Eighteen Mutation Steps in a Nanobody Against a Bacterial Immunity Protein

The target is the contact-dependent growth inhibition system immunity protein from Burkholderiales: MLDFWGGSVMGVHRILRCLFSACLNQDFDLIFGTADDAIRAFFDHGSRDEVLAAIEEIRAIVNMNLQESEAQKLILEDLGSCYYYPADWPSAALWLNHVVGLLGG
The binder is a nanobody, numbered sequentially along the chain, with this starting sequence: EVQLVESGGGLVQPGGSLRLSCAASDYISSIDEAGWYRQAPGKGREFVAAINIVGNTNYADSVKGRFTISRDNSKNTVYLQMNSLRAEDTAVYYCAAVSGGRPPKSYWGQGTQVTVSS

The two are predicted to dock like this:
Amino acid sequence: MLDFWGGSVMGVHRILRCLFSACLNQDFDLIFGTADDAIRAFFDHGSRDEVLAAIEEIRAIVNMNLQESEAQKLILEDLGSCYYYPADWPSAALWLNHVVGLLGG
Amino acid sequence: EVQLVESGGGLVQPGGSLRLSCAASDYISSIDEAGWYRQAPGKGREFVAAINIVGNTNYADSVKGRFTISRDNSKNTVYLQMNSLRAEDTAVYYCAAVSGGRPPKSYWGQGTQVTVSS
């Protein structure tokens, strides 16, 4: 039985968790080349509804206005991204807004 | 060493307006993504607005409808138009950006003070 945080957090960010854990998995650079190309593959192969849902979930996260350490935990641990965005991006919000751009948003 | 430089901060009355600008101190390749953050005394840094390379924007709920982020690609400059300012908007405002090089390189500004006094 899912507890509150497991079911609630997973349900709110379901599409984004799928995107990050599947497309930005531990082998994303071997499979896709770059994190951007992994996101583009999701755009190319995902349904329109899934892409729109991912955009809305990203915007909801940015609007939570999390401290950077909280955003890193959410993205890298809870949502399962193996792409370590802090190495290339000054904040989660800038990287996530970039991802929205890649998804056509 | 390249840094972002914010300008346009200052003291303003509630309900007033300010426009912040953000530009590089020296040459960088194109700014691909940029955003504004703010930090009030004793608080953590808070996201305000972002604009991506295609011009799509995102705003914190607290500023939506009052603040507008924009960019001028010919000047490699990012702006924040702040209208209907409130006391709770008082903070140091920081610009952050990513250049389009490979690898991408991130930059922060040193901040500009905005004070909204009643």
Structures and outcomes alike are computed: a structure prediction model's view of the interface, not a laboratory assay, settles every verdict below.

Step 1. G35P/A97K was tried on the starting nanobody, the first incumbent, and was predicted to leave the binder's hold on the target looser. G35, in CDR1, had only brushed target L94, while A97, in CDR3, had made slight contact with target P90 and L94. The model could not place the variant dependably, so no new contacts can be read. Lysine is long and charged, which probably suits a nonpolar neighborhood poorly, but proline came with it and the blame cannot be divided. The incumbent stayed.

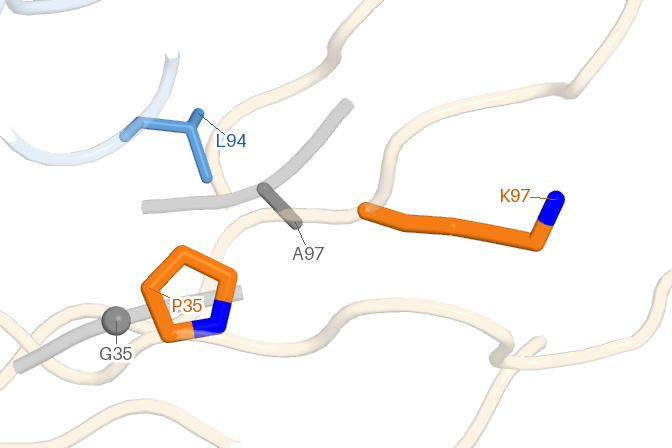
G35P/A97K in close-up, with the old side chains in gray, the new ones in orange and target residue L94 in blue. The close-ups each come from a single predicted structure, whose polar contacts are dashed; the text counts only contacts that most of the models share.

Step 2. Here A34W/S106V was predicted to lower binding. A34, in CDR1, had touched target L94 only lightly, whereas S106, in CDR3, had rested against target W89 and P90. No trustworthy placement came back for the pair. Tryptophan is far larger than alanine, so crowding at position 34 is a plausible cause, though valine at 106 may have contributed. The starting design remained the incumbent.

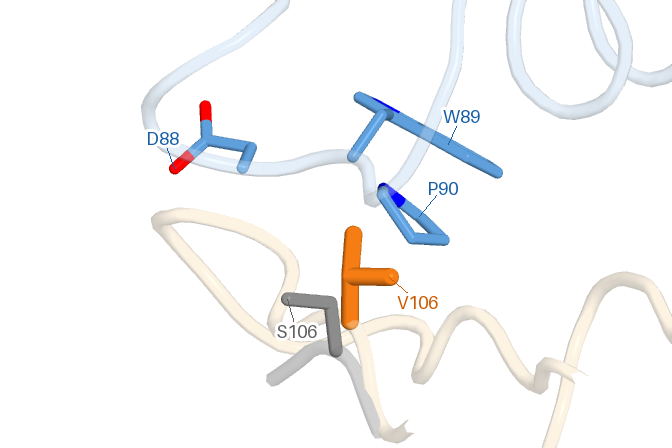
S106V, laid onto the earlier design's pose, with target residues D88, W89 and P90.

Step 3. The grip of the I53S/S106G variant on the target was predicted to tighten. I53, in CDR2, had no lasting contact with the target, and neither did the serine that replaced it. At position 106 the serine's contact with target W89 and P90 disappeared, and the glycine formed a backbone-to-backbone hydrogen bond with target D88. That new bond may have helped, but the two mutations arrived together and neither can claim the gain. Both were carried forward in a new incumbent.

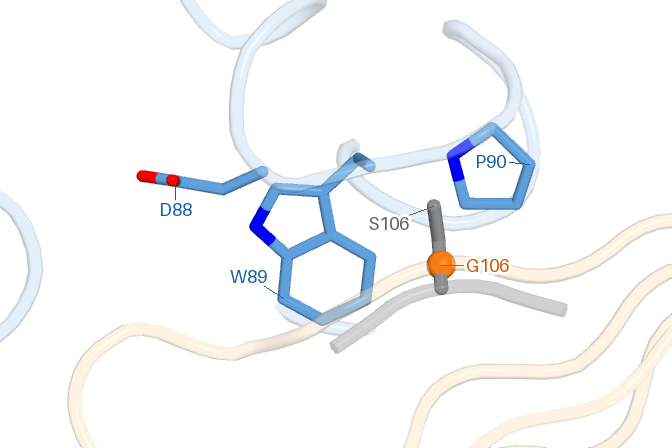
S106G in close-up, with target residues D88, W89 and P90.

Step 4. Were G35M/Y59N made, recognition of the target was predicted to deteriorate greatly. G35 had again only grazed target L94, and Y59, in CDR2, had touched target N63 just as lightly. The variant received no reliable pose. Methionine brings a long side chain where glycine has none, so lack of room is a reasonable inference, but the loss of tyrosine's aromatic ring at 59 could matter as well. The incumbent was unchanged.

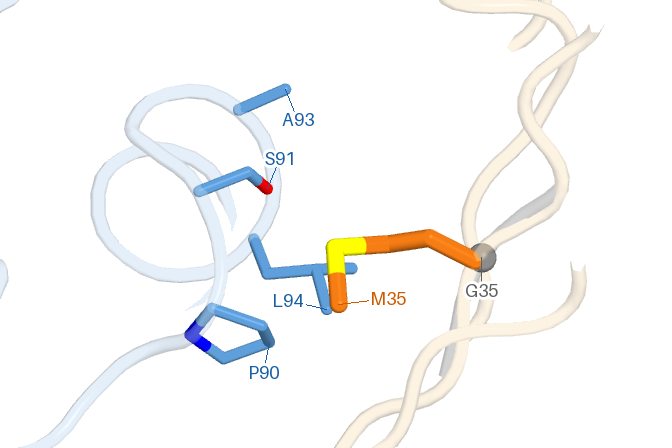
G35M, laid onto the earlier design's pose, with target residues P90, S91, A93 and L94.

Step 5. Y59F/G106Y was expected to weaken binding by a large margin. Phenylalanine differs from tyrosine at 59 only by a missing hydroxyl. The change at 106 was much greater, placing a bulky aromatic side chain where glycine's backbone had bonded to that of target D88. The model gave no dependable arrangement. Size at position 106 is the likelier trouble, yet the pair was never separated. The incumbent from step 3 stood.

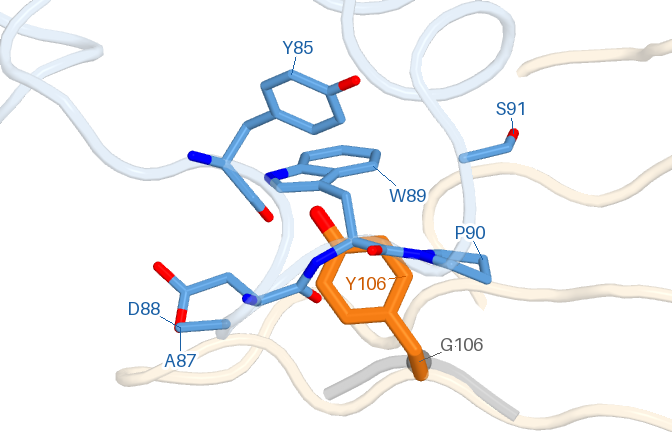
G106Y, laid onto the earlier design's pose, with target residues Y85, A87, D88, W89, P90 and S91.

Step 6. Entry for the V54I/A96R variant of this binder. Predicted verdict: a severely impaired binder. V54, in CDR2, had no lasting contact with the target, while A96, in CDR3, lay against target P90. With arginine at 96, no convincing pose emerged. A large, charged side chain is probably a poor replacement for a small nonpolar one beside a proline, although isoleucine at 54 cannot be ruled out as a contributor. Neither mutation was kept.

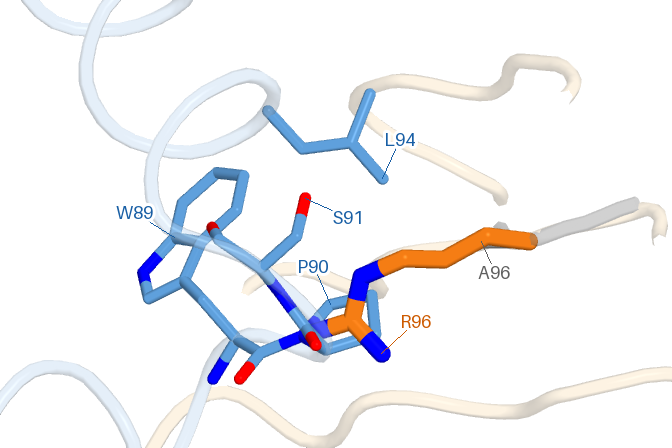
A96R, laid onto the earlier design's pose, with target residues W89, P90, S91 and L94.

Step 7. A50N/Y107I was predicted to leave the binder's hold on the target looser than the incumbent's. The contacts do not explain this. A50, in CDR2, had only brushed target L94 and N97, whereas N50 hydrogen-bonded to the backbone of target A93 and to target N97, and also lay against N97. Nearby, binder N58 gained contact with target V62. The only loss was a slight touch between Y107, in CDR3, and target P90. Perhaps burying a polar asparagine cost more than its new bonds returned. The incumbent held its place.

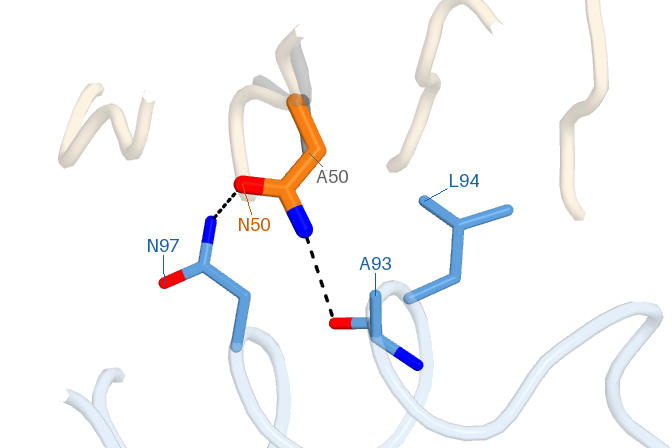
A50N in close-up, with target residues A93, L94 and N97.

Step 8. Here the single mutation N56I was predicted to raise binding by a large margin. N56, in CDR2, had made only faint contact with target V100. Isoleucine settled against V100 and against G105, the last residue of the target, and its backbone hydrogen-bonded to target N97. The likely reason is that a nonpolar side chain suits nonpolar V100 better than a polar one. Because nothing else changed, the gain belongs to this mutation. N56I joined I53S and S106G in the new incumbent.

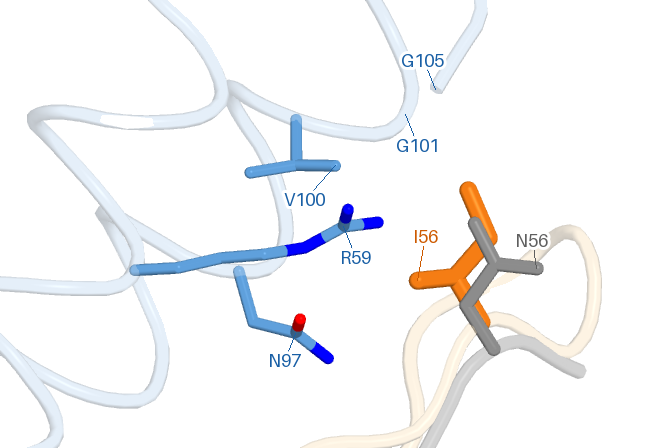
N56I in close-up, with target residues R59, N97, V100, G101 and G105.

Step 9. The grip of the N58G/P103W variant on the target was predicted to loosen greatly. N58, in CDR2, had lain against target V62, and P103, in CDR3, had lightly touched target D88. No dependable pose was returned. Glycine has no side chain with which to cover V62, and tryptophan is much bulkier than proline, so either change could be responsible. The incumbent remained as it was.

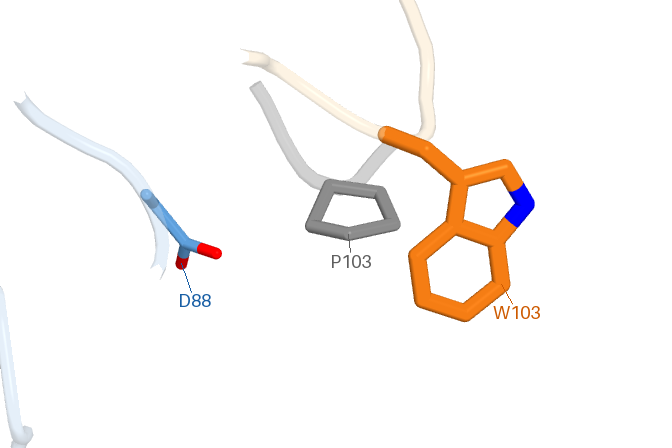
P103W, laid onto the earlier design's pose, with target residue D88.

Step 10. Were E33L/N58V made, recognition of the target was predicted to deteriorate greatly. E33, in CDR1, had rested against target W89 and H98 and hydrogen-bonded to H98; N58 had covered target V62. The variant's pose could not be trusted. Leucine lacks glutamate's negative charge, and losing an acid at position 33 is a plausible cause. Still, N58 changed in the same step, so the inference is tentative. The incumbent stayed.

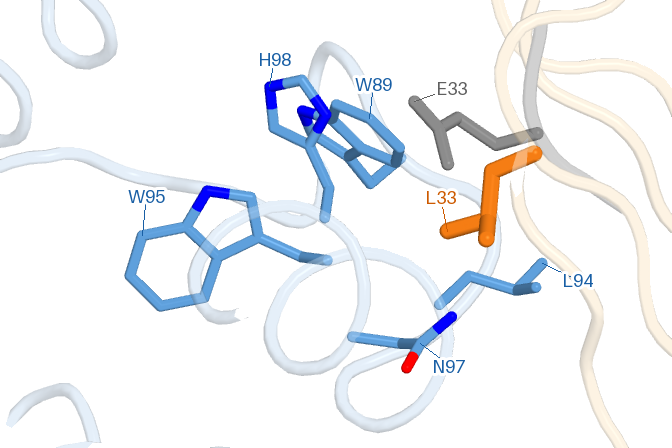
E33L in close-up, with target residues W89, L94, W95, N97 and H98.

Step 11. S29F, made alone, was expected to leave binding about as it was. S29 lies in CDR1 and had no lasting contact with the target; F29 had none either. Swapping a small polar side chain for a large aromatic one is a drastic change, but it probably mattered little here because the residue does not meet the target. With no improvement to carry forward, the incumbent kept S29.

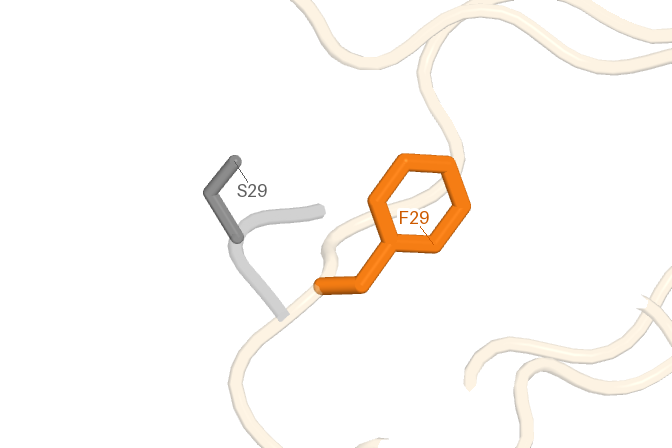
S29F in close-up, with no target residue near enough to be drawn.

Step 12. Entry for the D32N/P104L variant of this binder. Predicted verdict: a roughly equivalent binder. D32, in CDR1, had no lasting contact with the target, and N32 did not gain one. P104, in CDR3, had lain against target D88 and W89, and L104 lay against the same two residues. Both side chains at 104 are nonpolar, which may be why one could stand in for the other. The incumbent was retained.

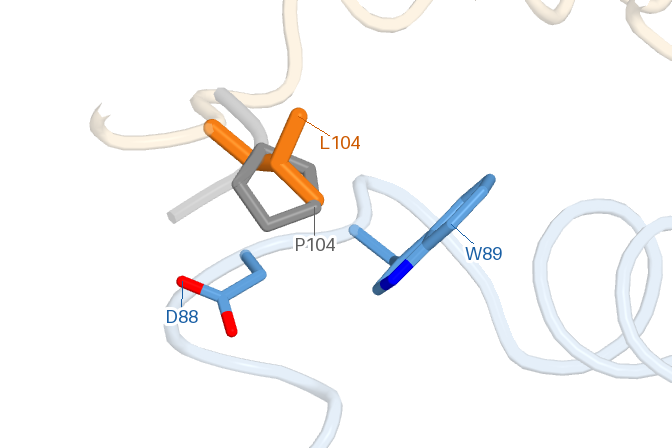
P104L in close-up, with target residues D88 and W89.

Step 13. I56N/G106S was predicted to leave the binder's hold on the target far looser. I56 had covered target V100 and G105, with its backbone hydrogen-bonded to target N97, and G106 had shared a backbone-to-backbone bond with target D88. The model offered no reliable pose for the variant. Returning a polar asparagine to position 56 reverses the change of step 8, so it is a natural suspect, though serine at 106 changed too. The incumbent stood.

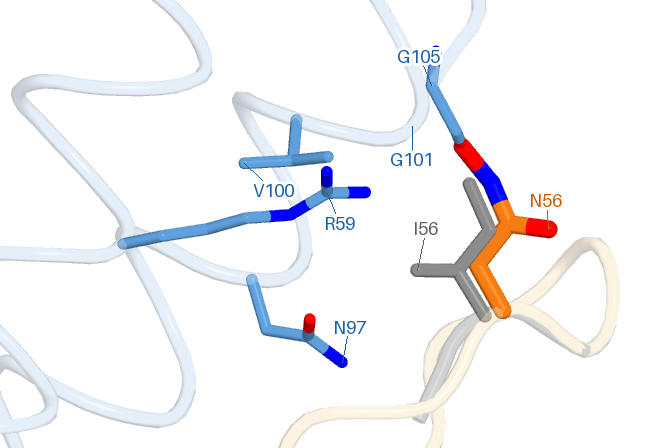
I56N in close-up, with target residues R59, N97, V100, G101 and G105.

Step 14. Here A50I/I56V was predicted to keep binding about steady. The contacts were redistributed. I50 lay against target A93, L94 and N97, where A50 had met only N97. V56 kept the backbone hydrogen bond to N97 but lost contact with V100 and G105. Elsewhere, binder F47, in the framework, exchanged target A93 for N65, and binder R102, in CDR3, formed a salt bridge with target D37. The added nonpolar contact at 50 may have offset the loss at 56. The incumbent did not change.

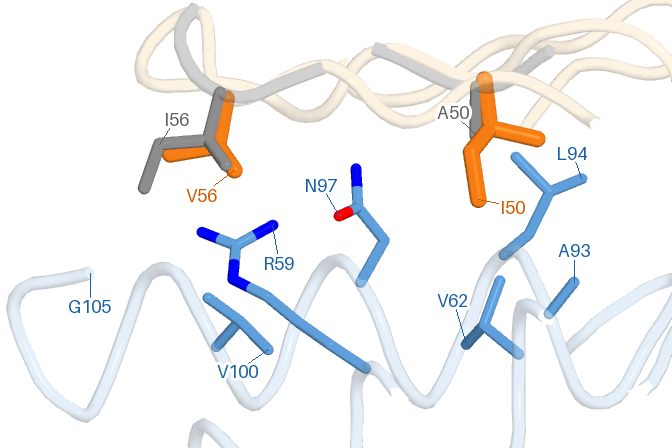
A50I/I56V in close-up, with target residues R59, V62, A93, L94, N97, V100 and G105.

Step 15. The grip of the A34F/N52Q variant on the target was predicted to loosen greatly. A34 had only grazed target L94, but the side chain of N52, in CDR2, had hydrogen-bonded to the backbone of target N97 and rested against that residue. No dependable pose followed. Glutamine keeps the amide but is longer, and phenylalanine is much larger than alanine, so size may be the fault at either position. The incumbent was kept.

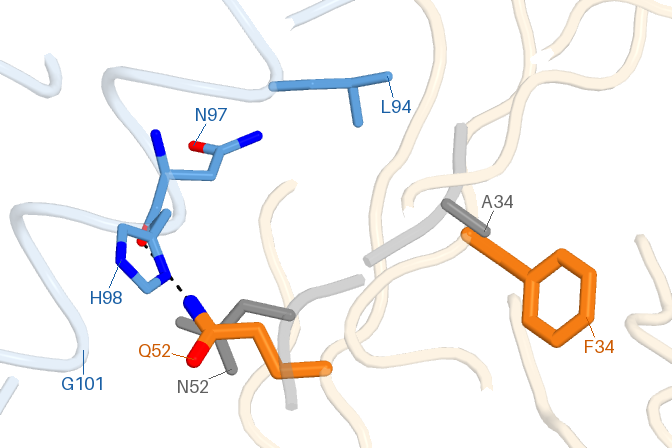
A34F/N52Q in close-up, with target residues L94, N97, H98 and G101.

Step 16. Were E33D/G106S made, recognition of the target was predicted to continue nearly unaltered. D33 still met target W89 but lost H98 and the hydrogen bond to it. S106 gave up the backbone bond to target D88 and lay against W89 and P90 instead. Binder T57 gained a backbone hydrogen bond to target R59, while P104 lost W89. Aspartate is shorter than glutamate but equally acidic, which may be why it was tolerated. The incumbent remained.

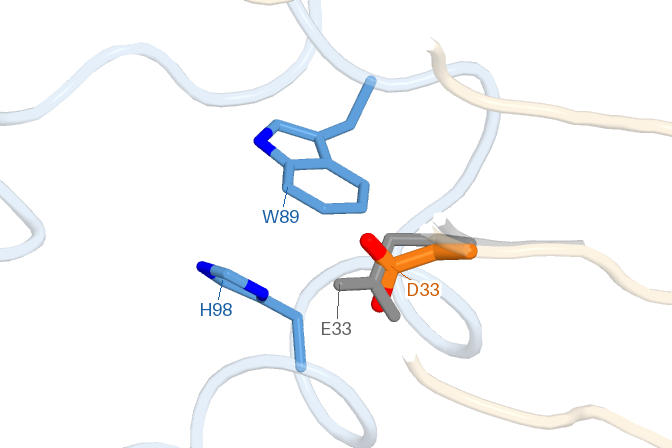
E33D in close-up, with target residues W89 and H98.

Step 17. V54A/A96G was expected to weaken binding by a large margin. V54 had brushed target G101, and A54 lost even that. A96 had lain against target P90, while G96 kept only a faint touch with target L94. Glycine has no side chain to cover the proline, which is the likelier reason for the fall, though the smaller residue at 54 may have added to it. The incumbent was not replaced.

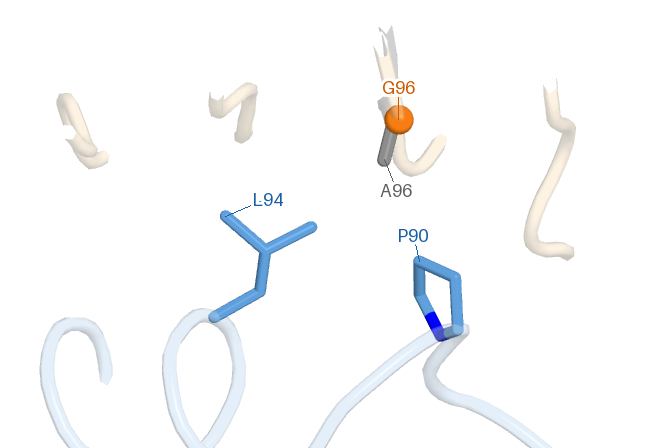
A96G in close-up, with target residues P90 and L94.

Step 18. Entry for the S29F/G100L variant of this binder. Predicted verdict: an improved binder. F29 again had no lasting contact, and in step 11 the same mutation alone had changed little, so the gain points to G100L. G100, in CDR3, had not met the target; L100 lay against target W89 and H98, probably adding nonpolar contact. Binder R102 gained a salt bridge with target D37, while G106 lost its backbone bond to D88. Both mutations were carried forward.

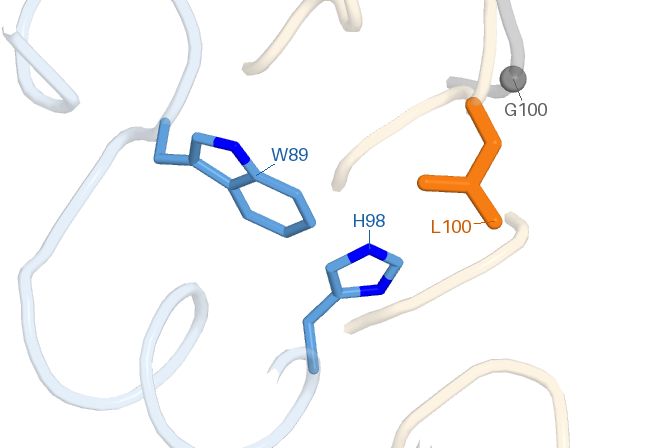
G100L in close-up, with target residues W89 and H98.

This last variant is the overall best design, predicted to bind far better than the start. It carries S29F, I53S, N56I, G100L and S106G: EVQLVESGGGLVQPGGSLRLSCAASDYIFSIDEAGWYRQAPGKGREFVAAINSVGITNYADSVKGRFTISRDNSKNTVYLQMNSLRAEDTAVYYCAAVSLGRPPKGYWGQGTQVTVSS

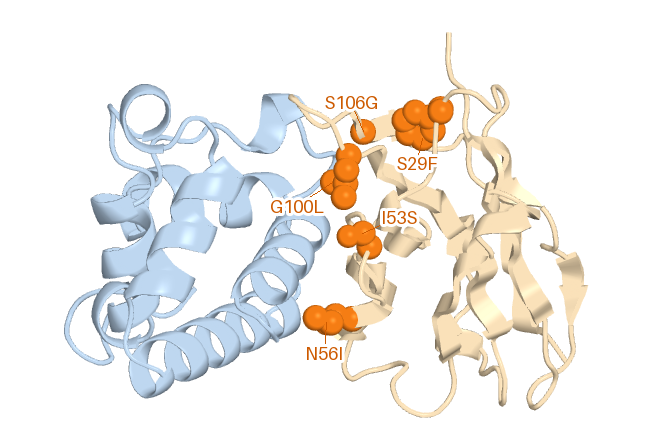
The whole final complex, with the target in pale blue, the binder in pale orange and the side chains that differ from the start as orange spheres.

What this target wants from a binder, as far as the predictions show, is nonpolar cover at a few points and small or polar residues between them. The clearest preference is at binder position 56, where isoleucine far surpassed asparagine beside target V100 and G105; valine held up when paired with A50I. Leucine at 100 is favored next, against target W89 and H98.

Position 96 favors alanine against target P90, since arginine and glycine both fell far behind, each alongside a change at 54. Position 33 favors an acid: aspartate was tolerated, while leucine failed in company with N58V. Asparagine is the safer choice at 52, near target N97, and at 58, near target V62, though no replacement there was tested alone. At 50, alanine or isoleucine looks safer than asparagine.

The predictions advise against bulk at 34 and 35, where every larger residue tried belonged to a losing pair. At 106, glycine and serine both served, but valine and tyrosine came with losses. Y59 is best left alone, with the same caution about paired changes. Positions such as 29, which do not meet the target, offer little to gain.